The target was a bacterial GmrSD restriction endonuclease domain-containing protein.

Target sequence: PLTKSMITWWAYNFKEQGLMSLETTIEIEHIYAKNRFDKEHSLSSREKVESLGNKAILEKRINIRASDYRFEDKKKYYNGYDTKRGHKDGTKVNELISIAAKQNDFNESDILARYNQIINSLVDFLRDNELLR

Starting nanobody (VHH), numbered sequentially along the chain: EVQLVESGGGLVQPGGSLRLSCAASGSISNFFLSAWYRQAPGKGRELVAGILVFEVPIYADSVKGRFTISRDNAKNTLYLQMNSLRPEDTAVYYCAFIELGVPRNGYYEYWGQGTLVTVSS

Predicted complex (target, then binder):
């Protein structure tokens, strides 16, 4: 509930994010997949998997396709891809497109950096509205 | 819709203590910020103490070490324990809750009516 509200706010705070259709079902995406942690133990703790820095909104149809893959494989589904039957569209979540364009993996340092970015932006938002003065 | 009932204000001597309570009619665990503000006569409203998401407390420098904010989610009540009170703490104290507006339409504020705290010899 609060988590989904915060990552939704963050997604729409990201530059030029268009309003998504009311008919689109939105799910919570784990950018670093839960299954990856179970297999690799490459995060310092399980709590990092559930960090705000690892969660984003994502269209349900794309969330299903991206599954529990490693980030380098998830990028295909975020960006969209061609099949024999035609093109499968990627996400309209601009932040995820940006991350996929910038990097080949998404690891603990990315989770921590993104967490701080989200929290700092929310704090700045409160300050700008004079709620922290 | 959340209804707020504040209590605990009053007259107290310097060095004394008061505990403010803000009872909410519904859950307060989903608010991004749960906070106490104060406004002294002729001054702007200022943050005294708040609980940010994930139970992170924040305090104005002027009250650190003297005031403690806490929240009882089971009772839907926000508290402010005020110790070592000083005349400059005299103000109307307000509880407030901030809910994020989604998609990107800002936020919603819920404010109590205020409770007067007077610290005087």
């Amino acid at each position: 509930p609060l988590t989904k509200s915060m990552i939704t706010w963050w997604a729409y705070n990201f530059k030029e994010q268009g309003l998504m259709s009311l008919e689109t079902t939105i799910e919570i995406e784990h950018i670093y997949a839960k299954n990856r942690f179970d297999k690799e133990h490459s995060l310092s703790s399980r709590e990092k998997v559930e960090s705000l820095g690892n969660k984003a909104i994502l269209e349900k149809r794309i969330n299903i396709r991206a599954s529990d893959y490693r980030f380098e494989d998830k990028k295909k589904y975020y960006n969209g891809y061609d099949t024999k039957r035609g093109h499968k569209d990627g996400t309209k979540v601009n932040e995820l497109i940006s991350i996929a364009a910038k990097q080949n993996d998404f690891n603990e340092s990315d989770i921590l950096a993104r967490y701080n970015q989200i929290i700092n932006s929310l704090v700045d938002f409160l300050r700008d509205n004079e709620l922290l003065r | 819709e959340v209804q707020l009932v504040e209590s605990g204000g009053g007259l107290v001597q310097p060095g004394g203590s008061l505990r403010l309570s803000c009872a909410a009619s519904g859950s307060i665990s989903n608010f991004f910020l749960s906070a106490w503000y104060r406004q002294a006569p002729g001054k702007g409203r200022e943050l005294v103490a708040g609980i940010l998401v994930f139970e992170v407390p924040i305090y104005a420098d002027s009250v650190k070490g003297r005031f403690t904010i806490s929240r009882d989610n089971a009772k839907n009540t926000l508290y402010l324990q005020m110790n070592s009170l000083r005349p400059e703490d005299t103000a109307v104290y307000y509880c407030a809750f901030i809910e994020l507006g989604v998609p990107r339409n800002g936020y919603y504020e819920y404010w109590g009516q205020g409770t007067l705290v007077t610290v005087s010899s």

All structures and changes in binding were computational predictions rather than laboratory measurements.

## Design 1: F32V/V56I

Judged against the starting nanobody, the first reference, the F32V/V56I variant's predicted hold on the target was far firmer. In CDR1, Phe32 had packed against target Met6, Leu122 and Leu126. The smaller Val32 kept the first two contacts, and binder Leu100 gained one with target Phe125. CDR2 position 56 made no steady contact before or after, which pointed to a better fit at position 32, although this design did not separate the substitutions. Both were carried into the new reference.

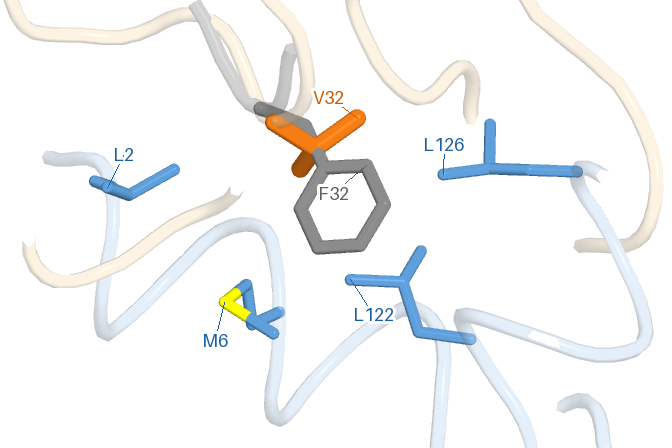
F32V beside target Leu2, Met6, Leu122 and Leu126, with the old side chain in gray, the new one in orange and target residues in blue. In every panel, a dashed line is a polar contact in that particular model; the text goes by what most predictions agree on, which may be fewer bonds.

## Design 2: F31D

F31D was predicted to make the binder less potent than the reference. Phe31 in CDR1 had only grazed target Leu2, and Asp31 lightly touched target Thr3 and Ser5, but the whole pose shifted. Despite new contacts elsewhere, binder Val32 lost target Leu122, and framework Tyr37 lost its packing and hydrogen bond with target Leu131. A charge at this edge may have disfavored the original arrangement. Phe31 was retained.

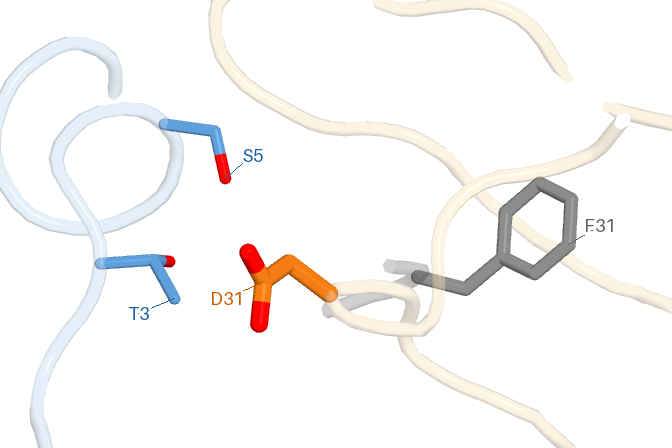
F31D near target Thr3 and Ser5, with the old binder laid onto the new pose.

## Design 3: L100V

L100V was modelled as a probably neutral change. Leu100 in CDR3 had lain against target Met6, Trp9, Leu122 and Phe125, whereas the shorter valine reached only Trp9. Binder Val102 also lost target Thr8, and binder Pro103 lost target Tyr12 and Leu19. The contacts did not explain why these losses were tolerated, and the reference was unchanged.

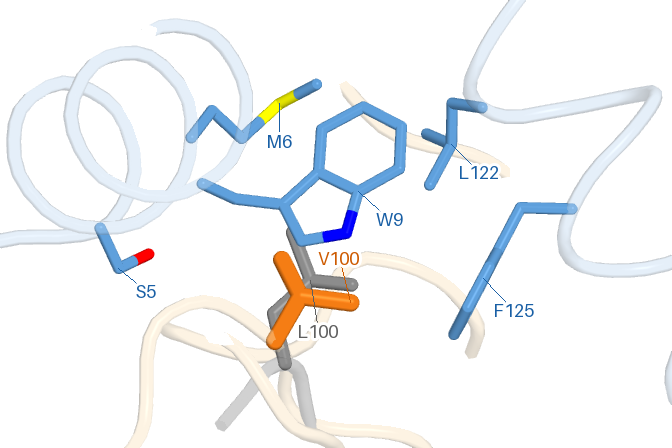
L100V among target Ser5, Met6, Trp9, Leu122 and Phe125.

## Design 4: N30H

For N30H, the computed result was binding on a par with the reference. Asn30 in CDR1 had rested against target Pro1, while His30 merely brushed target Leu2. This peripheral contact seemed to contribute little, and the substitution was not kept.

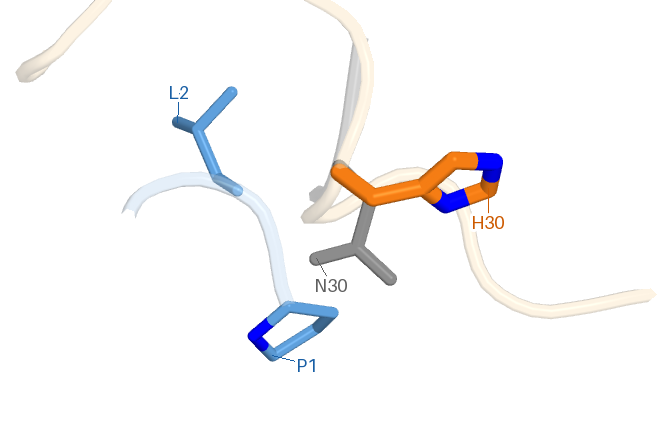
N30H beside target Pro1 and Leu2.

## Design 5: L100E

Compared with the reference, L100E produced looser predicted binding. Glu100 hydrogen-bonded to target Ser5 and the Met6 backbone and packed against Ser5 and Trp9, but lacked leucine's packing with target Met6, Leu122 and Phe125. Because valine had given up the same packing without penalty, the likelier cost was placing a carboxylate in a largely nonpolar site. Leu100 was retained.

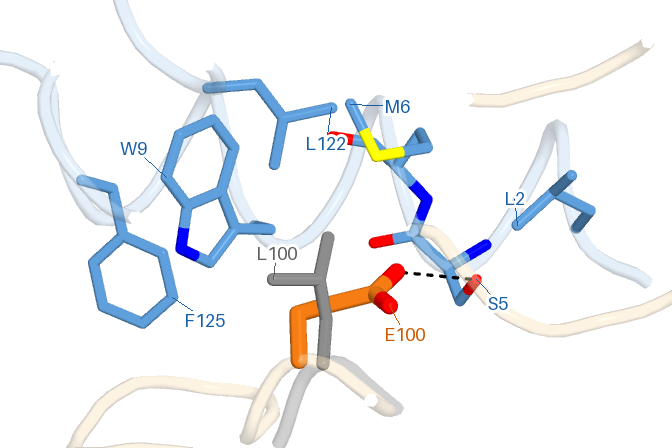
L100E among target Ser5, Met6, Trp9, Leu122 and Phe125.

## Design 6: Y107L

The prediction for Y107L was improved binding relative to the reference. Tyr107 in CDR3 had contacted target Phe125, Asn129 and Leu131. Leucine kept the first two and exchanged Leu131 for Leu126, perhaps because a compact aliphatic side chain sat better against this helix. Binder Phe54, Val102 and Glu109 gained contacts with target Leu2, Ser5 and Leu131, respectively. Meanwhile, framework Leu47 released target Leu132 and Arg133, and binder Val53 left target Leu2. This design became the reference.

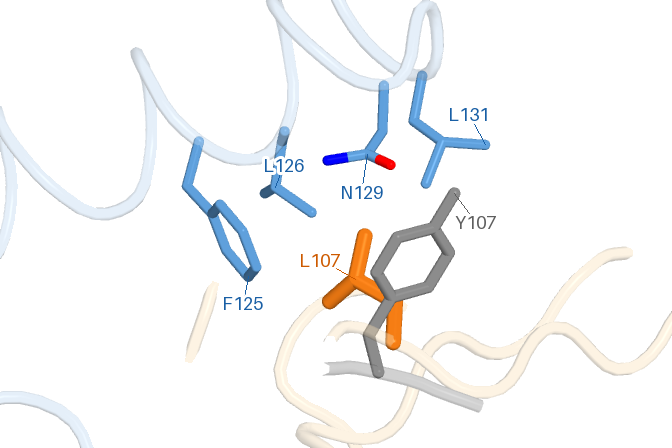
Y107L beside target Phe125, Leu126, Asn129 and Leu131.

## Design 7: L100E/V102S

The L100E/V102S variant's modelled hold was looser than that of the new reference. Glu100 again traded nonpolar packing for a hydrogen bond to target Ser5. Val102 in CDR3 had covered target Ser5, Thr8 and Trp9, whereas Ser102 only skimmed Trp9 and Phe125, and binder Arg104 lost its packing against target Tyr12. Glutamate alone had already been unfavorable, so the serine's share was unclear. Neither was kept.

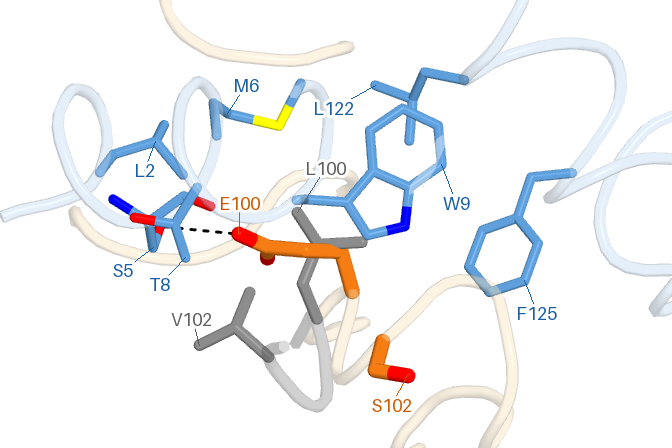
L100E/V102S among target Ser5, Met6, Thr8, Trp9 and Phe125.

## Design 8: I98V

I98V was expected to leave the binder about as potent as the reference. Both side chains at this CDR3 position packed against target Leu131, which binder Leu107 now also reached. Isoleucine's extra methyl group appeared dispensable, but the reference stood.

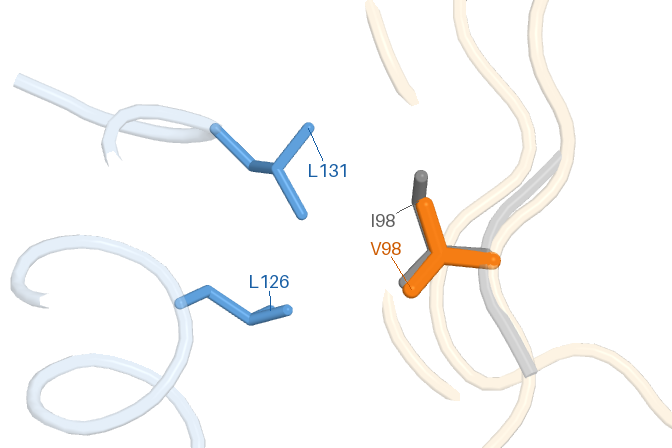
I98V beside target Leu126 and Leu131.

## Design 9: F54G/R104P

F54G/R104P was probably neutral, according to the prediction. Phe54 in CDR2 had packed against target Leu2 and Leu52, while glycine scarcely reached Leu2. In CDR3, proline lost arginine's packing with target Tyr12 and its hydrogen bond to the target Gln17 backbone. Binder Val102 moved from target Ser5, Thr8 and Trp9 to Tyr12, and binder Leu100 and Leu107 gained target Leu122 and Leu131, respectively. This repacking may have offset the losses. Neither substitution was adopted.

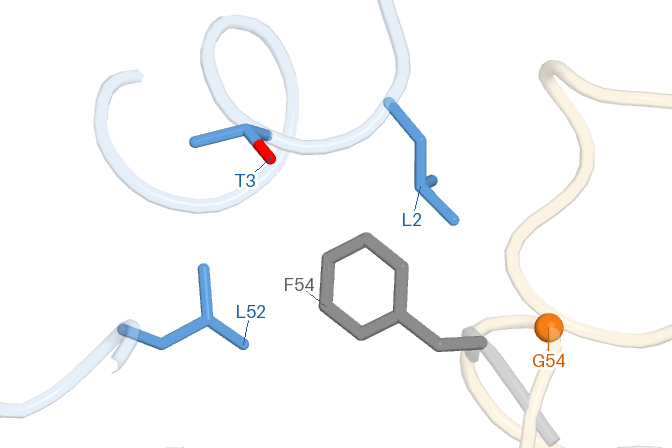
F54G beside target Leu2, Thr3 and Leu52.

## Design 10: L100F

For L100F, the computed result was a loss of binding strength relative to the reference. The ring kept leucine's contacts with target Met6, Trp9 and Phe125 and added Ser5 and Leu122. However, binder Val32 lost target Leu122, and binder Val102 lost target Ser5 and Thr8, suggesting that the larger side chain crowded out its neighbors. Leu100 was retained.

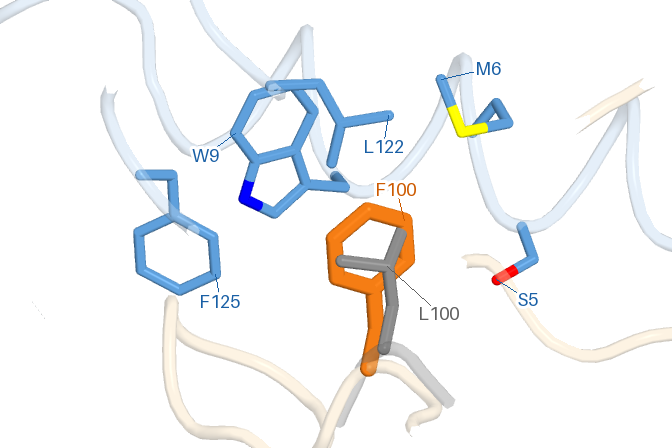
L100F among target Ser5, Met6, Trp9, Leu122 and Phe125.

## Design 11: L52V/L100F

Compared with the reference, L52V/L100F produced far looser predicted binding. Phe100 made and displaced the same contacts as it had alone. In CDR2, binder Leu52 had packed against target Leu122, which valine hardly reached. Weakening a second contact with Leu122, after that of binder Val32, plausibly deepened the loss, although L52V was not examined alone. Both substitutions were discarded.

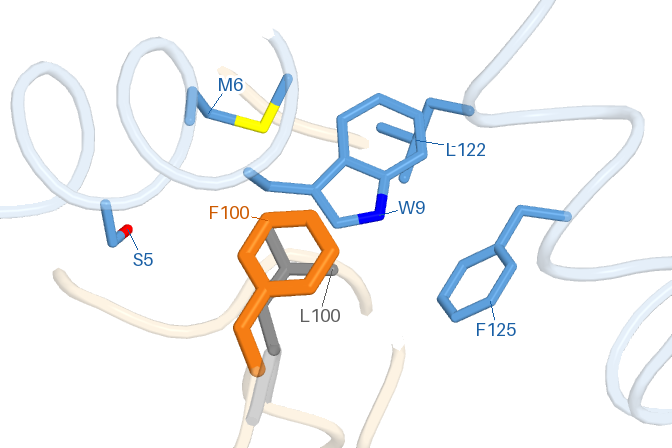
L100F in the L52V/L100F variant, among target Ser5, Met6, Trp9, Leu122 and Phe125.

## Design 12: L33I/L100E

The prediction for L33I/L100E was severely impaired binding. In the reference, Leu33 in CDR1 lay against target Leu126, and binder Leu100 against target Met6, Trp9 and Phe125. The variant could not be placed reliably on the target, so its contacts offered no explanation. The β-branched isoleucine may have compounded the penalty seen earlier with glutamate. The reference was unchanged.

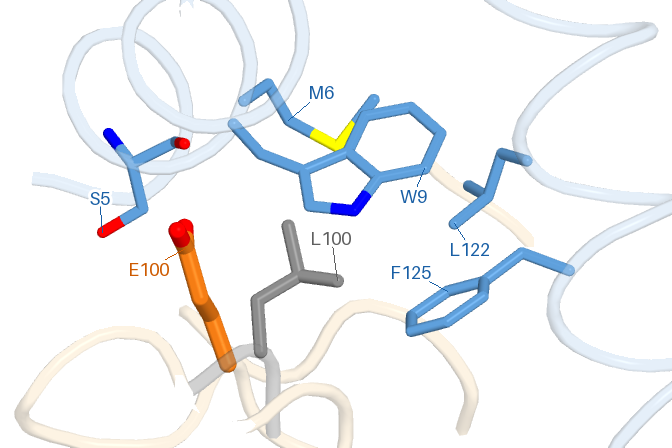
L100E near target Ser5, Met6, Trp9, Leu122 and Phe125, with the variant laid onto the earlier design's pose.

## Design 13: I56L

The I56L variant's predicted hold was neither firmer nor looser than that of the reference. Ile56 in CDR2 had lightly touched target Tyr115 and Ile119, and leucine made no lasting contact, consistent with a marginal position. Binder Leu107 gained target Leu131 without evident benefit. Ile56 was retained.

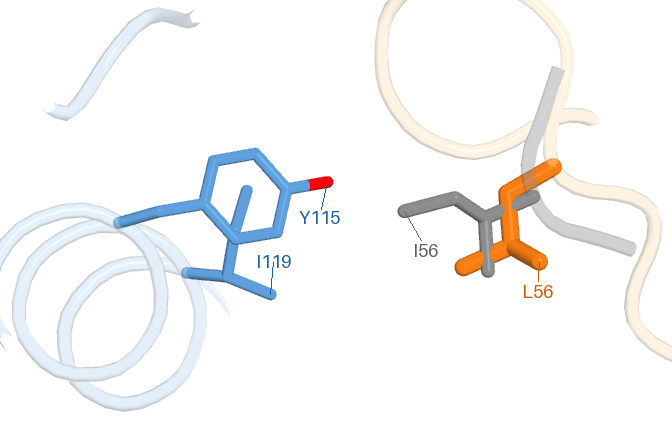
I56L near target Tyr115 and Ile119.

## Design 14: N30A/L33F

N30A/L33F was predicted to leave potency about equal to that of the reference. In CDR1, Ala30 remained peripheral, while Phe33 preserved leucine's contact with target Leu126 and extended to Leu132. Binder Val32 and Leu107 gained target Leu2 and Leu131, respectively. There appeared to be room for a nonpolar ring at position 33, but neither substitution was carried forward.

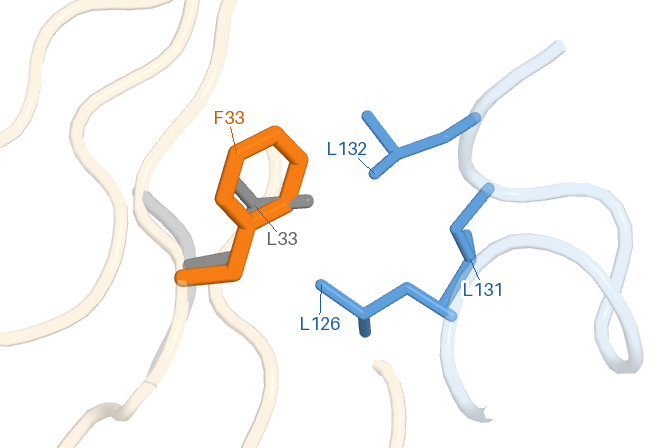
L33F beside target Leu126, Leu131 and Leu132.

## Design 15: I58M

I58M was modelled as a probably neutral substitution. Ile58 in CDR2 had only grazed target Leu132, whereas the longer methionine packed against it, and binder Leu107 again reached target Leu131. Extra packing on the target's C-terminal tail seemed to add little, and the reference stood.

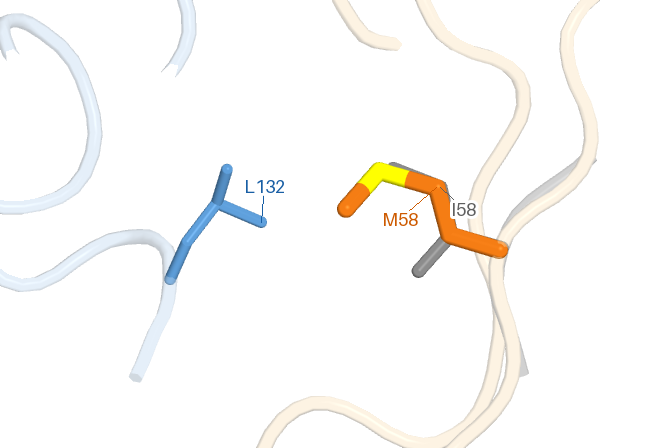
I58M beside target Leu132.

## Design 16: F31L/L33Y

For F31L/L33Y, the computed result was weaker binding than the reference. Binder Leu31 brushed target Leu2 as phenylalanine had. Tyr33 kept target Leu126, added Leu131 and Leu132, and hydrogen-bonded to the Leu131 backbone. Binder Asn30 and Arg104 also gained hydrogen bonds, but binder Val102 lost target Trp9. Since Phe33 had been tolerated, accommodating the hydroxyl may have been costly, although an effect of F31L could not be excluded. Neither was kept.

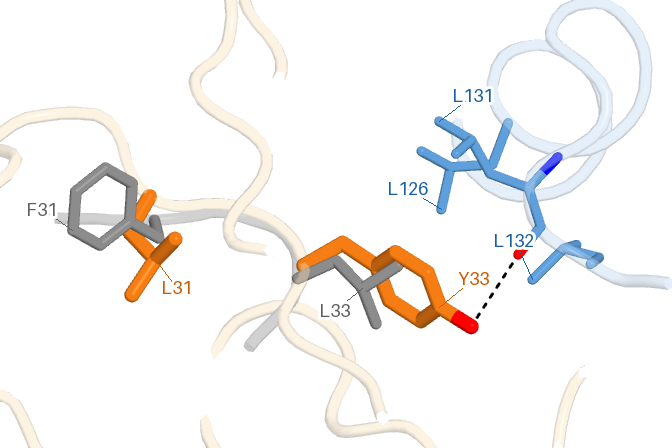
F31L/L33Y with target Leu126, Leu131 and Leu132.

## Design 17: I56V

Compared with the reference, I56V produced about equivalent predicted binding. Restoring the original valine removed faint contacts with target Tyr115 and Ile119. Binder Val53 gained target Leu2 and Leu122, while binder Leu33 and Phe54 lost target Leu126 and Leu2, respectively. This neutral reversion suggested that F32V had supplied most of the gain in Design 1. Ile56 was retained.

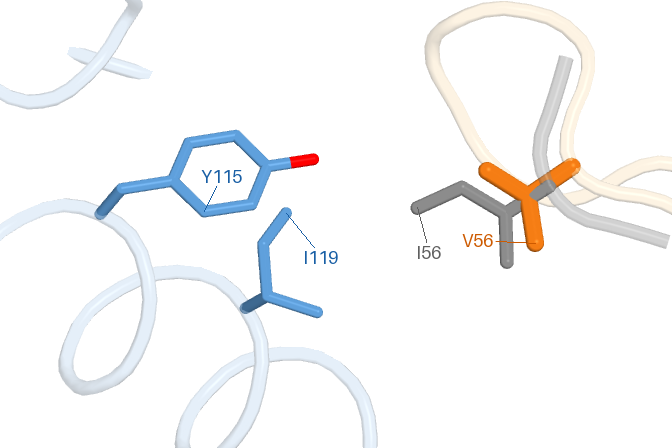
I56V near target Tyr115 and Ile119.

## Final design and target preferences

The best design was Design 6, carrying F32V/V56I/Y107L. It was predicted to bind far better than the starting nanobody, with a confidently modelled interface.

Final sequence: EVQLVESGGGLVQPGGSLRLSCAASGSISNFVLSAWYRQAPGKGRELVAGILVFEIPIYADSVKGRFTISRDNAKNTLYLQMNSLRPEDTAVYYCAFIELGVPRNGLYEYWGQGTLVTVSS

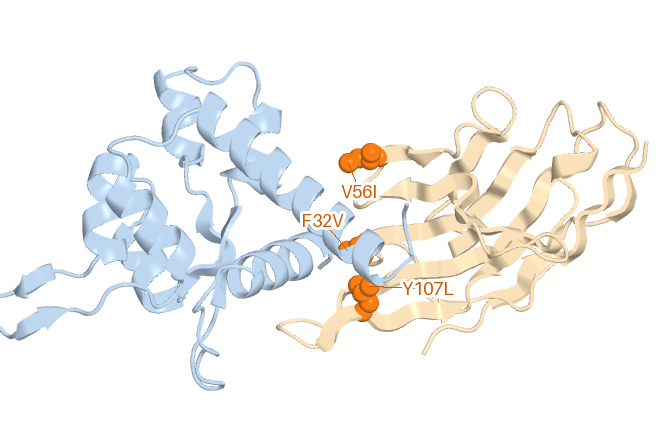
The final complex, with the target in pale blue, the binder in pale orange and the F32V/V56I/Y107L side chains as orange spheres.

The predictions favored moderately sized aliphatic side chains against the helical surface formed by target Met6, Trp9, Leu122, Phe125 and Leu126. The binder covered it with valine at position 32 and leucine at positions 33, 52, 100 and 107, with Val102 beside target Trp9. Both improvements included replacing an aromatic residue with a smaller aliphatic one. Binder Tyr37, Ile98 and Glu109 held target Leu131, with Tyr37 hydrogen-bonding to its backbone. Binder positions 30, 56, 58 and 98 tolerated the substitutions tried, as did 54 and 104 when changed together.

Binder position 100 accepted leucine or valine, but the predictions disfavored glutamate or phenylalanine there, as well as aspartate at position 31. Valine at 52, isoleucine or tyrosine at 33 and serine at 102 were suspect, though seen only in paired substitutions. Overall, the predictions favored nonpolar side chains sized to fit beside their neighbors over added bulk or additional hydrogen bonds.